Designing a minibinder against bacterial chorismate lyase

The target is bacterial chorismate lyase: MPDKPAFLETLKSLYQLFGDTSWPSYRIVPPASVPPPYHRLLVHHEHMTVTMEAFHGGPVRLQVLARRVSDAWYGRKILLLREQCPVQFGIMRIHLELCPPAVRAAILREDTPLGYILIAHNVLRYIEPLAYLQVVPDAALCRWFGLAQPRETYGRIAVIHCNRQPTVELLEVSAPLPLATQ

The starting design is a 65-residue minibinder: QLSEEEVVEELLEDAERDDPGVFRDDDDDDDDDDDEDGRRRRRATRREMYEFLRRHYRSYRRAQQ

Co-folded model of the target and the binder:
């Protein structure tokens, strides 16, 4: 089969989960255009869960906002929170058939961020960032982040490869952060 | 050497080949929402998906330069 752009396939898969009304407005930007502190959070090959923990000074927990399940995949909209504060919004599609049974069961309990699960189970994994996003939150995202009005933030689209298979497609958007002068 | 439109169109044709019911018809399934909350789980129409992908693919291509 001819090669298809991984970005387009991933974007289609994520958009299909919840439709246009659940997507933030965004522009795709080069990695060099992602400013601090967002550059440190997004421009890397690590799990966002791990990066968020390091940046915010402690563990994050998962809140599932919506889910959609089929025979072969599990889609969800989530927040990651540091204590009571939302720090990340995400949309992901997980190919459950590509997950070992213990990992699948842990994911479906919906109580633990995905990055922690994959690390705890020693899953051979590789994170492929596909695009970086400049995001202006819509009303829904503002409510989820506790914003009185929109403030620009940043995100990424990525694929997590588990055991060399493209297993998780994800959109990750940071809550808006104070811009620090260096 | 496909144009951005042709790349997106080919991807949609492949999606329809793999799953003929992948896109919502505009007026065919008004009462076919399968969720008690309905509005959160509406499938995109083919036109909605095309416009979404086309817009963002162009933005993606520019960011790669």

All structures and binding effects described here are predicted by computation, not measured in a laboratory.

The first candidate has valine in place of the binder's Phe23 and histidine in place of Arg40. It greatly underperforms the starting design, our reference, in silico. Of these loop residues, Phe23 only grazes target Gln16 and Arg40 has no consistent partner, so their contacts do not explain why the candidate cannot be placed reliably.

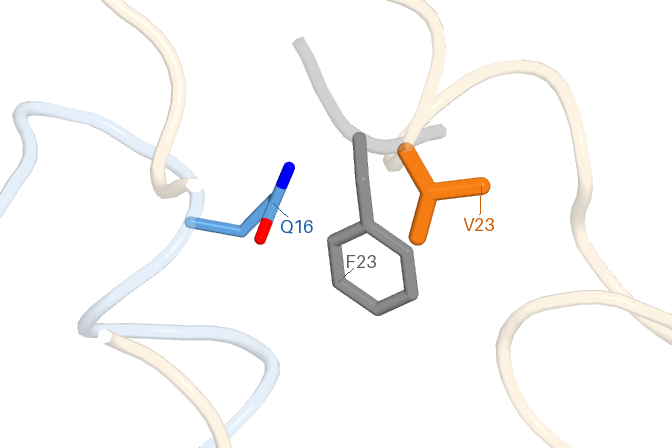
Valine in place of Phe23 near target Gln16, overlaid on the reference pose, with the old side chain gray, the new one orange and target residues blue. Here and below, any dashes link polar atoms that lie close in one sampled model; some don't hold up in repeat predictions, and the text doesn't count them.

With arginine in place of Ala63, in the binder's second helix, predicted binding is much weaker. Arginine keeps alanine's contacts with target Ile28, Val29 and Pro30 and adds a hydrogen bond to the Leu130 backbone. However, binder Ser59 loses its hydrogen bond to the target's Ile28 backbone, and the first helix loses contacts. The long side chain may disturb how the binder sits.

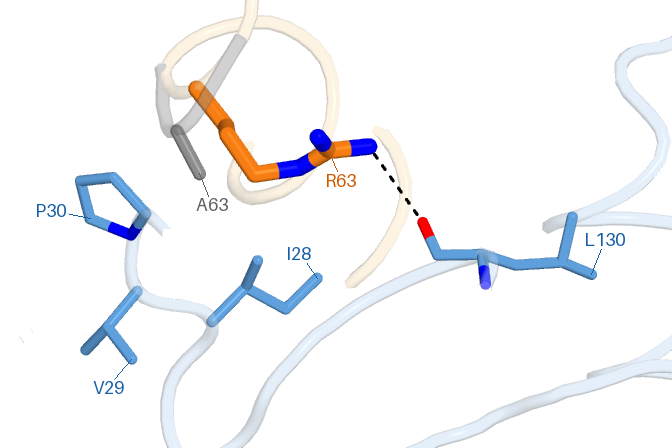
Arginine in place of Ala63, with target Ile28, Val29, Pro30 and Leu130.

Isoleucine in place of Ser59, on the same helix, is strongly disfavored by the calculation. Serine rests against target Ile28, in a strand, and hydrogen-bonds to its backbone. Isoleucine's side chain cannot make that bond, which may be why no dependable pose emerges.

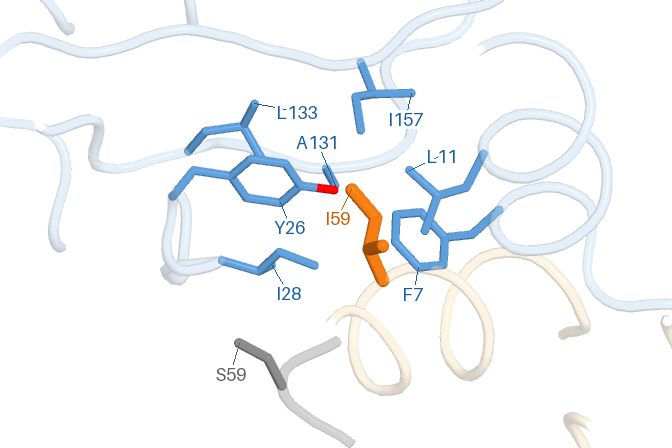
Isoleucine in place of Ser59, overlaid on the reference pose near target Tyr26 and Ile28.

The next candidate combines leucine in place of Phe23, alanine in place of Leu53 and lysine in place of Ser59. It is computed to be unfavorable. Binder Leu53 lies against Leu8, Leu11 and Lys12 of a target helix, while alanine makes no lasting contact, and neither does the new Leu23. The pose shifts, and Lys59 bonds to the target backbone at Tyr26 instead of Ile28. Lost hydrophobic packing is a plausible cost, though no mutation is isolated.

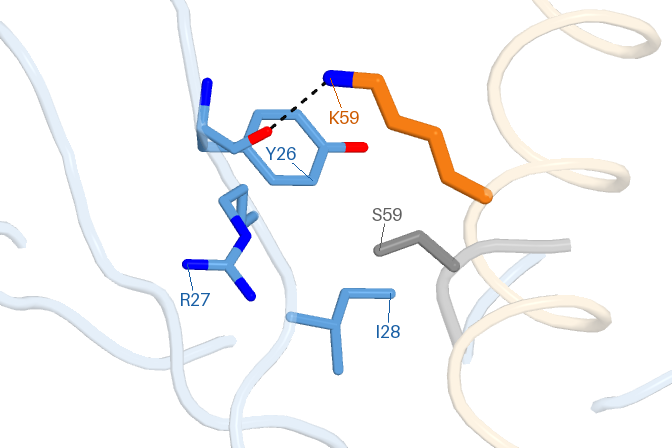
Lysine in place of Ser59, with target Tyr26, Arg27 and Ile28.

Tyrosine in place of the binder's Leu11, glutamate in place of Arg41 and isoleucine in place of Tyr57 together underperform in silico. Tyr11 keeps leucine's contacts with target Leu8, Glu9 and Lys12 and adds a hydrogen bond to Glu9. Position 41 trades a like-charge neighbor, target Arg68, for a salt bridge with Arg93. Yet Ile57 touches target Phe7 and Leu8 where tyrosine touched Pro5 and Leu8, and binder Asp14 loses its salt bridge with target Lys4. The polar gains apparently do not cover the losses.

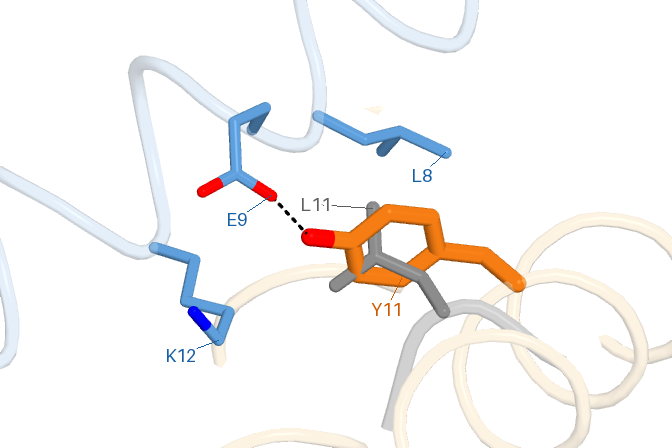
Tyrosine in place of binder Leu11, with target Leu8, Glu9 and Lys12.

Lysine in place of Tyr60 and histidine in place of Ala63 give far weaker predicted binding. The complex is too uncertain to show new contacts. In the reference, Tyr60 leans on target Phe7 and Ala63 on Ile28, Val29 and Pro30, a nonpolar surface that probably suits neither a charge nor a bulky polar ring.

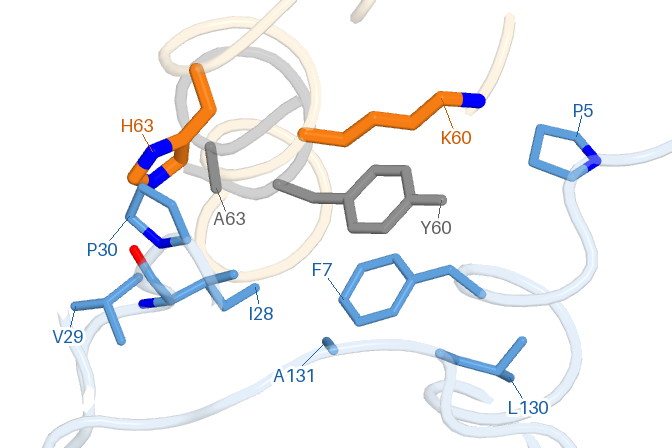
Lysine in place of Tyr60 and histidine in place of Ala63, overlaid on the reference pose near target Phe7, Ile28 and Pro30.

Another candidate carries valine in place of Arg42, leucine in place of Met49 and tyrosine in place of Phe52. The calculation disfavors it heavily and finds no reliable placement. Arg42 only brushes the target, but Met49 lies along target Lys12, Tyr15 and Gln16, and Phe52 meets Leu11, Tyr15 and Trp23. A branched chain or an added hydroxyl could fit poorly there, though the effects cannot be separated.

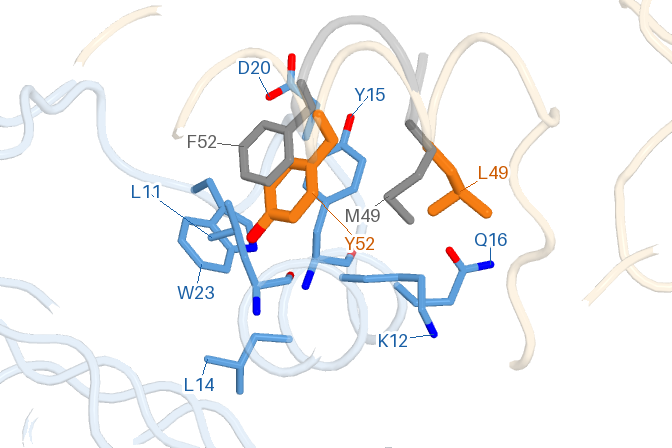
Leucine in place of Met49 and tyrosine in place of Phe52, overlaid on the reference pose near target Leu11, Tyr15 and Trp23.

Isoleucine in place of Val7, asparagine in place of Arg40 and tryptophan in place of Tyr57 are computed to be highly unfavorable. Val7 and Tyr57, on different binder helices, both touch target Pro5. Enlarging both may crowd that spot, but the pose is too uncertain to confirm this.

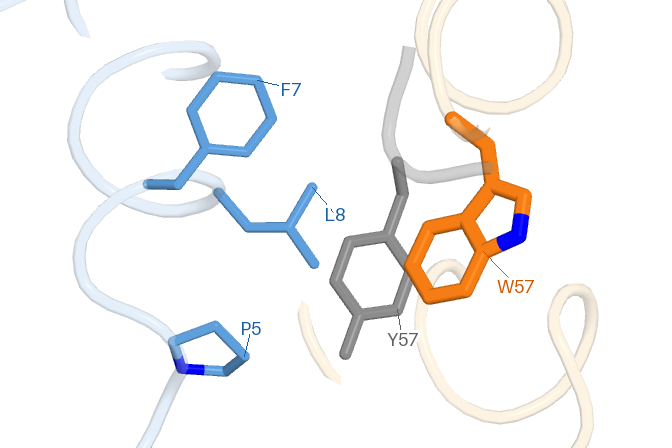
Tryptophan in place of Tyr57, overlaid on the reference pose near target Pro5, Phe7 and Leu8.

With serine in place of Val7 and valine in place of Phe52, the binder underperforms by a wide margin in silico. No clear docking remains. Serine offers target Pro5 less nonpolar surface, and valine is probably too short to span Leu11, Tyr15 and Trp23 as the phenyl ring does.

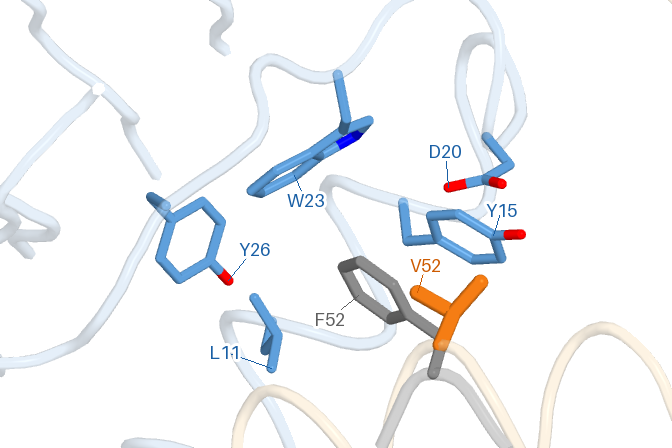
Valine in place of Phe52, overlaid on the reference pose near target Leu11, Tyr15 and Trp23.

The following candidate has phenylalanine in place of the binder's Leu11, leucine in place of Arg42 and histidine in place of Tyr57. Predicted binding is much weaker, and the pose is unresolved. The original Leu11 and Tyr57 both contact target Leu8, so changing their shapes together may spoil the fit around it.

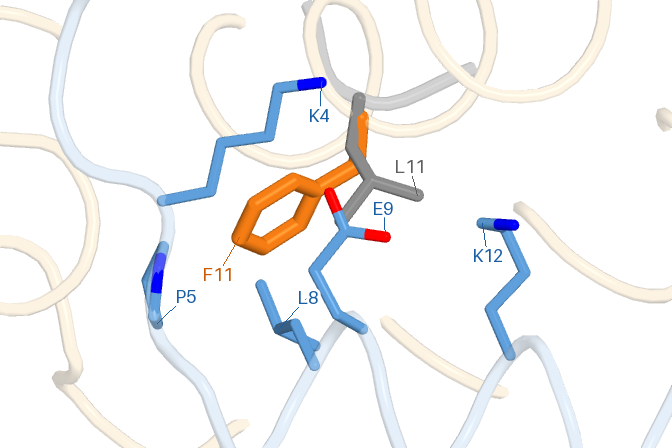
Phenylalanine in place of binder Leu11, overlaid on the reference pose near target Leu8, Glu9 and Lys12.

Asparagine in place of Tyr57, on its own, is strongly disfavored by the calculation. The binder again lacks a trustworthy pose. A small polar amide is presumably a poor substitute for an aromatic ring against the target's nonpolar Pro5 and Leu8.

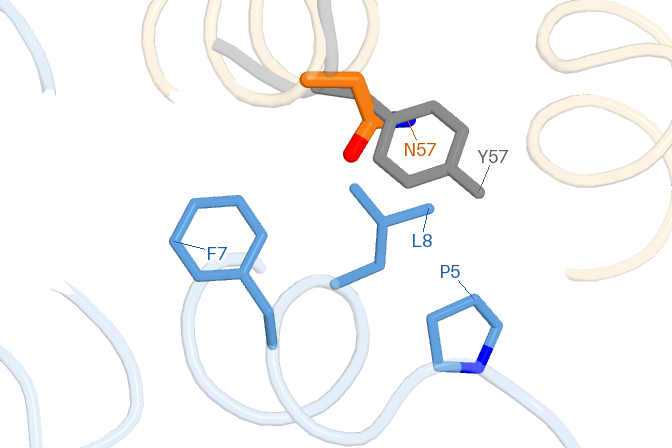
Asparagine in place of Tyr57, overlaid on the reference pose near target Pro5, Phe7 and Leu8.

Glutamine in place of Arg42, tryptophan in place of Tyr57 and glycine in place of Ala63 are computed to be very unfavorable. The placement is uncertain. Glycine removes the methyl group facing target Ile28, Val29 and Pro30 and tends to loosen helices. Tryptophan has now appeared in two poor candidates, though never alone.

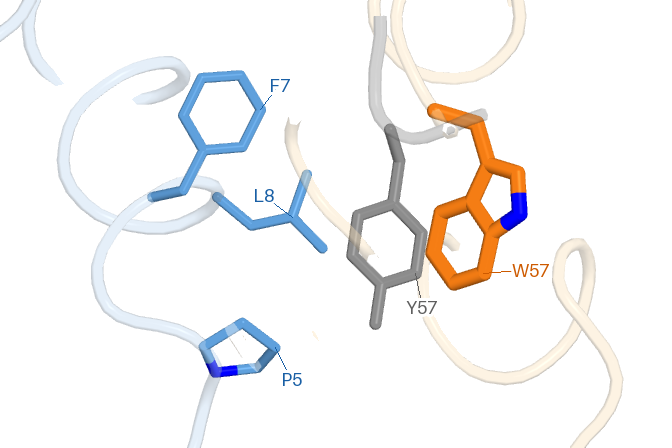
Tryptophan in place of Tyr57, overlaid on the reference pose beside target Pro5, Phe7 and Leu8.

Valine in place of His56, in the second helix, outperforms the reference in silico. Histidine touches target Leu11 and Tyr26, whereas valine nestles among Leu8, Leu11 and Ile28. A compact hydrophobic group likely suits these aliphatic residues better than a polar ring. The pose shifts, bringing binder Glu48 against target Trp23 and taking Met49 off target Lys12. This candidate becomes the reference.

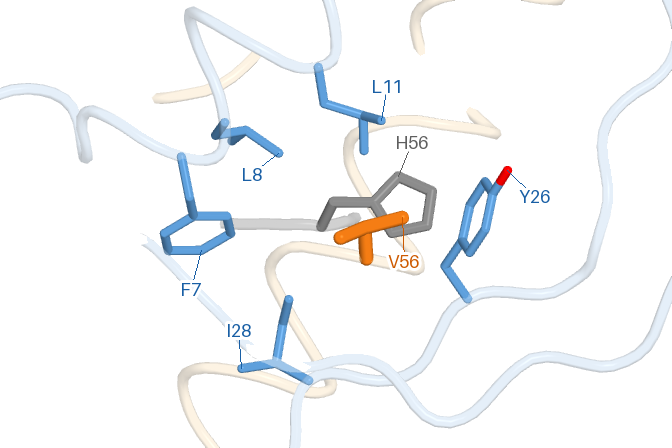
Valine in place of His56, with target Leu8, Leu11, Tyr26 and Ile28.

Phenylalanine in place of Arg41 and proline in place of Ala44, both in the binder's long loop, make predicted binding stronger. The old residues only skim the target. Phe41 now meets target Ala66, Pro44 rests on Gln16 and Trp23, and binder Met49 gains contact with Tyr15 and Gln16. Proline may also stiffen the loop, but either mutation could be responsible. Both are carried forward.

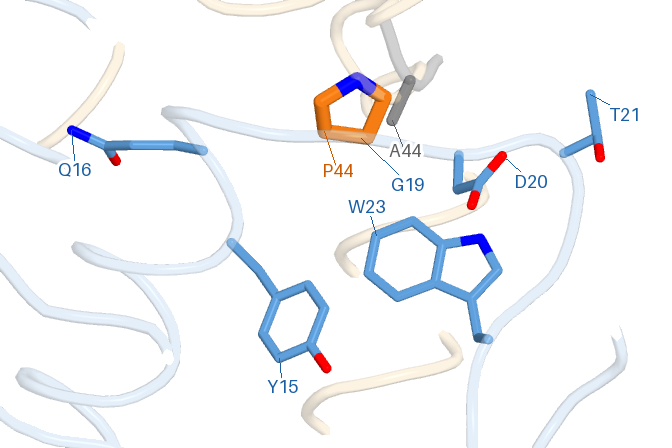
Proline in place of Ala44, with target Gln16, Gly19 and Trp23.

Threonine in place of Glu10 and glutamate in place of Arg42 are heavily disfavored against this new reference. Position 10 still just grazes target Lys4, and position 42 keeps its backbone-to-backbone hydrogen bond with target Gly19. Both mutations alter charge, but the contacts do not explain the computed drop.

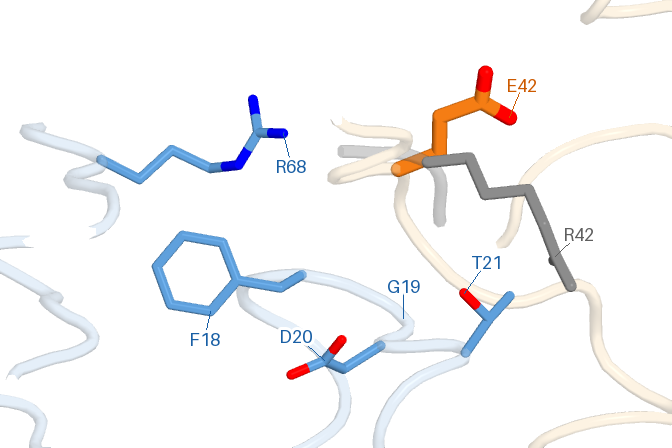
Glutamate in place of Arg42, with target Gly19, Asp20 and Arg68.

Glutamate in place of Asp18, in the first helix, leaves predicted binding about the same. The charge is conserved and neither side chain engages the target consistently. The reference stays as it is.

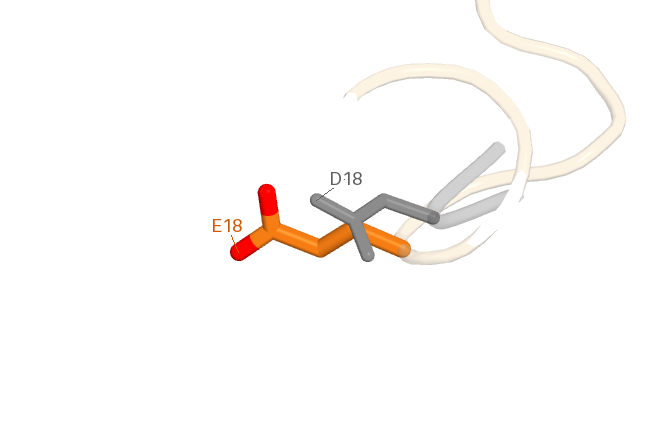
Glutamate in place of Asp18, with no target residue close enough to show.

Aspartate in place of Glu10, glutamate in place of Asp18 and histidine in place of Phe41 together are computed to be favorable. Asp10 forms a salt bridge with target Lys4, which Glu10 hardly reached, and Glu18 now forms one with target Lys12. His41 gives up the contact with target Ala66. Charge pairing is a plausible source of the gain, but Glu18 alone made no difference, so any benefit from it seems to depend on the other mutations. All three enter the reference.

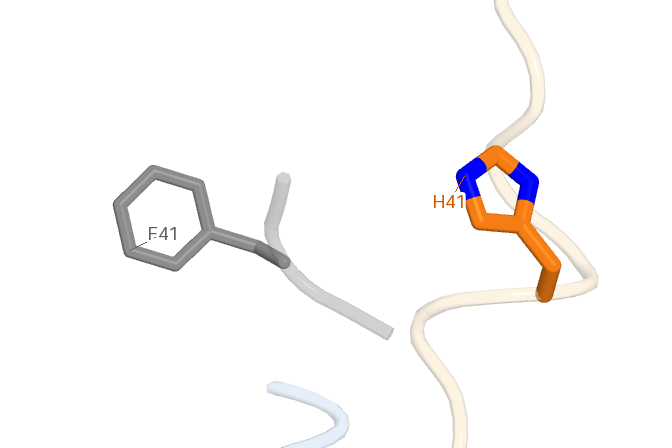
Histidine in place of Phe41, with the earlier binder overlaid on the new pose and no target residue close enough to show.

Phenylalanine in place of Tyr60 underperforms in silico and is not kept. Both rings contact target Phe7 and Ile28, so the local contacts do not explain the hydroxyl's value. Farther away, binder Ala15 loses a backbone hydrogen bond with target Gln16, suggesting a subtle change in seating.

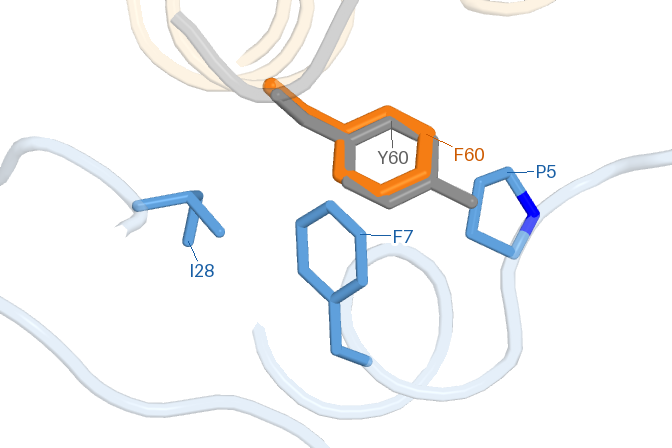
Phenylalanine in place of Tyr60, with target Pro5, Phe7 and Ile28.

The best design overall carries Asp10, Glu18, His41, Pro44 and Val56. It has a confidently modelled interface and far outperforms the starting design in silico.

Its sequence is: QLSEEEVVEDLLEDAEREDPGVFRDDDDDDDDDDDEDGRRHRRPTRREMYEFLRRVYRSYRRAQQ

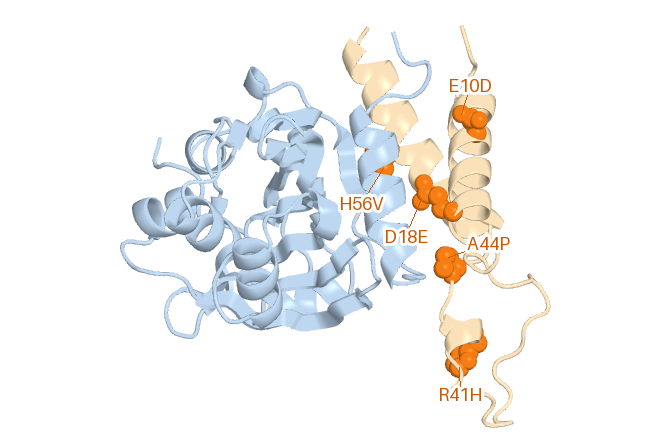
The final complex, with the target pale blue, the binder pale orange and side chains that differ from the start as orange spheres.

For this target, the predictions favor a largely hydrophobic face on the binder's second helix. That means phenylalanine at 52 against target Leu11, Tyr15, Trp23 and Tyr26, leucine at 53 against Leu8 and Lys12, and compact valine at 56 among Leu8, Leu11 and Ile28. Tyrosines are preferred at 57, over target Pro5 and Leu8, and at 60, over Phe7 and Ile28. A small serine at 59 supplies a hydrogen bond to the target's Ile28 backbone.

Around this core, the predictions favor leucine at binder position 11, acidic residues at 10, 14 and 18 facing target Lys4 and Lys12, and proline at 44 beside target Trp23, although these preferences rest on combined mutations or modelled contacts. They most clearly disfavor asparagine at 57, isoleucine at 59, arginine at 63 and loss of the Tyr60 hydroxyl. Replacing Phe52 or Arg42 also accompanies large predicted losses, though only in combination with other mutations. Extra polar contacts are not expected to help when they come at the expense of the existing fit.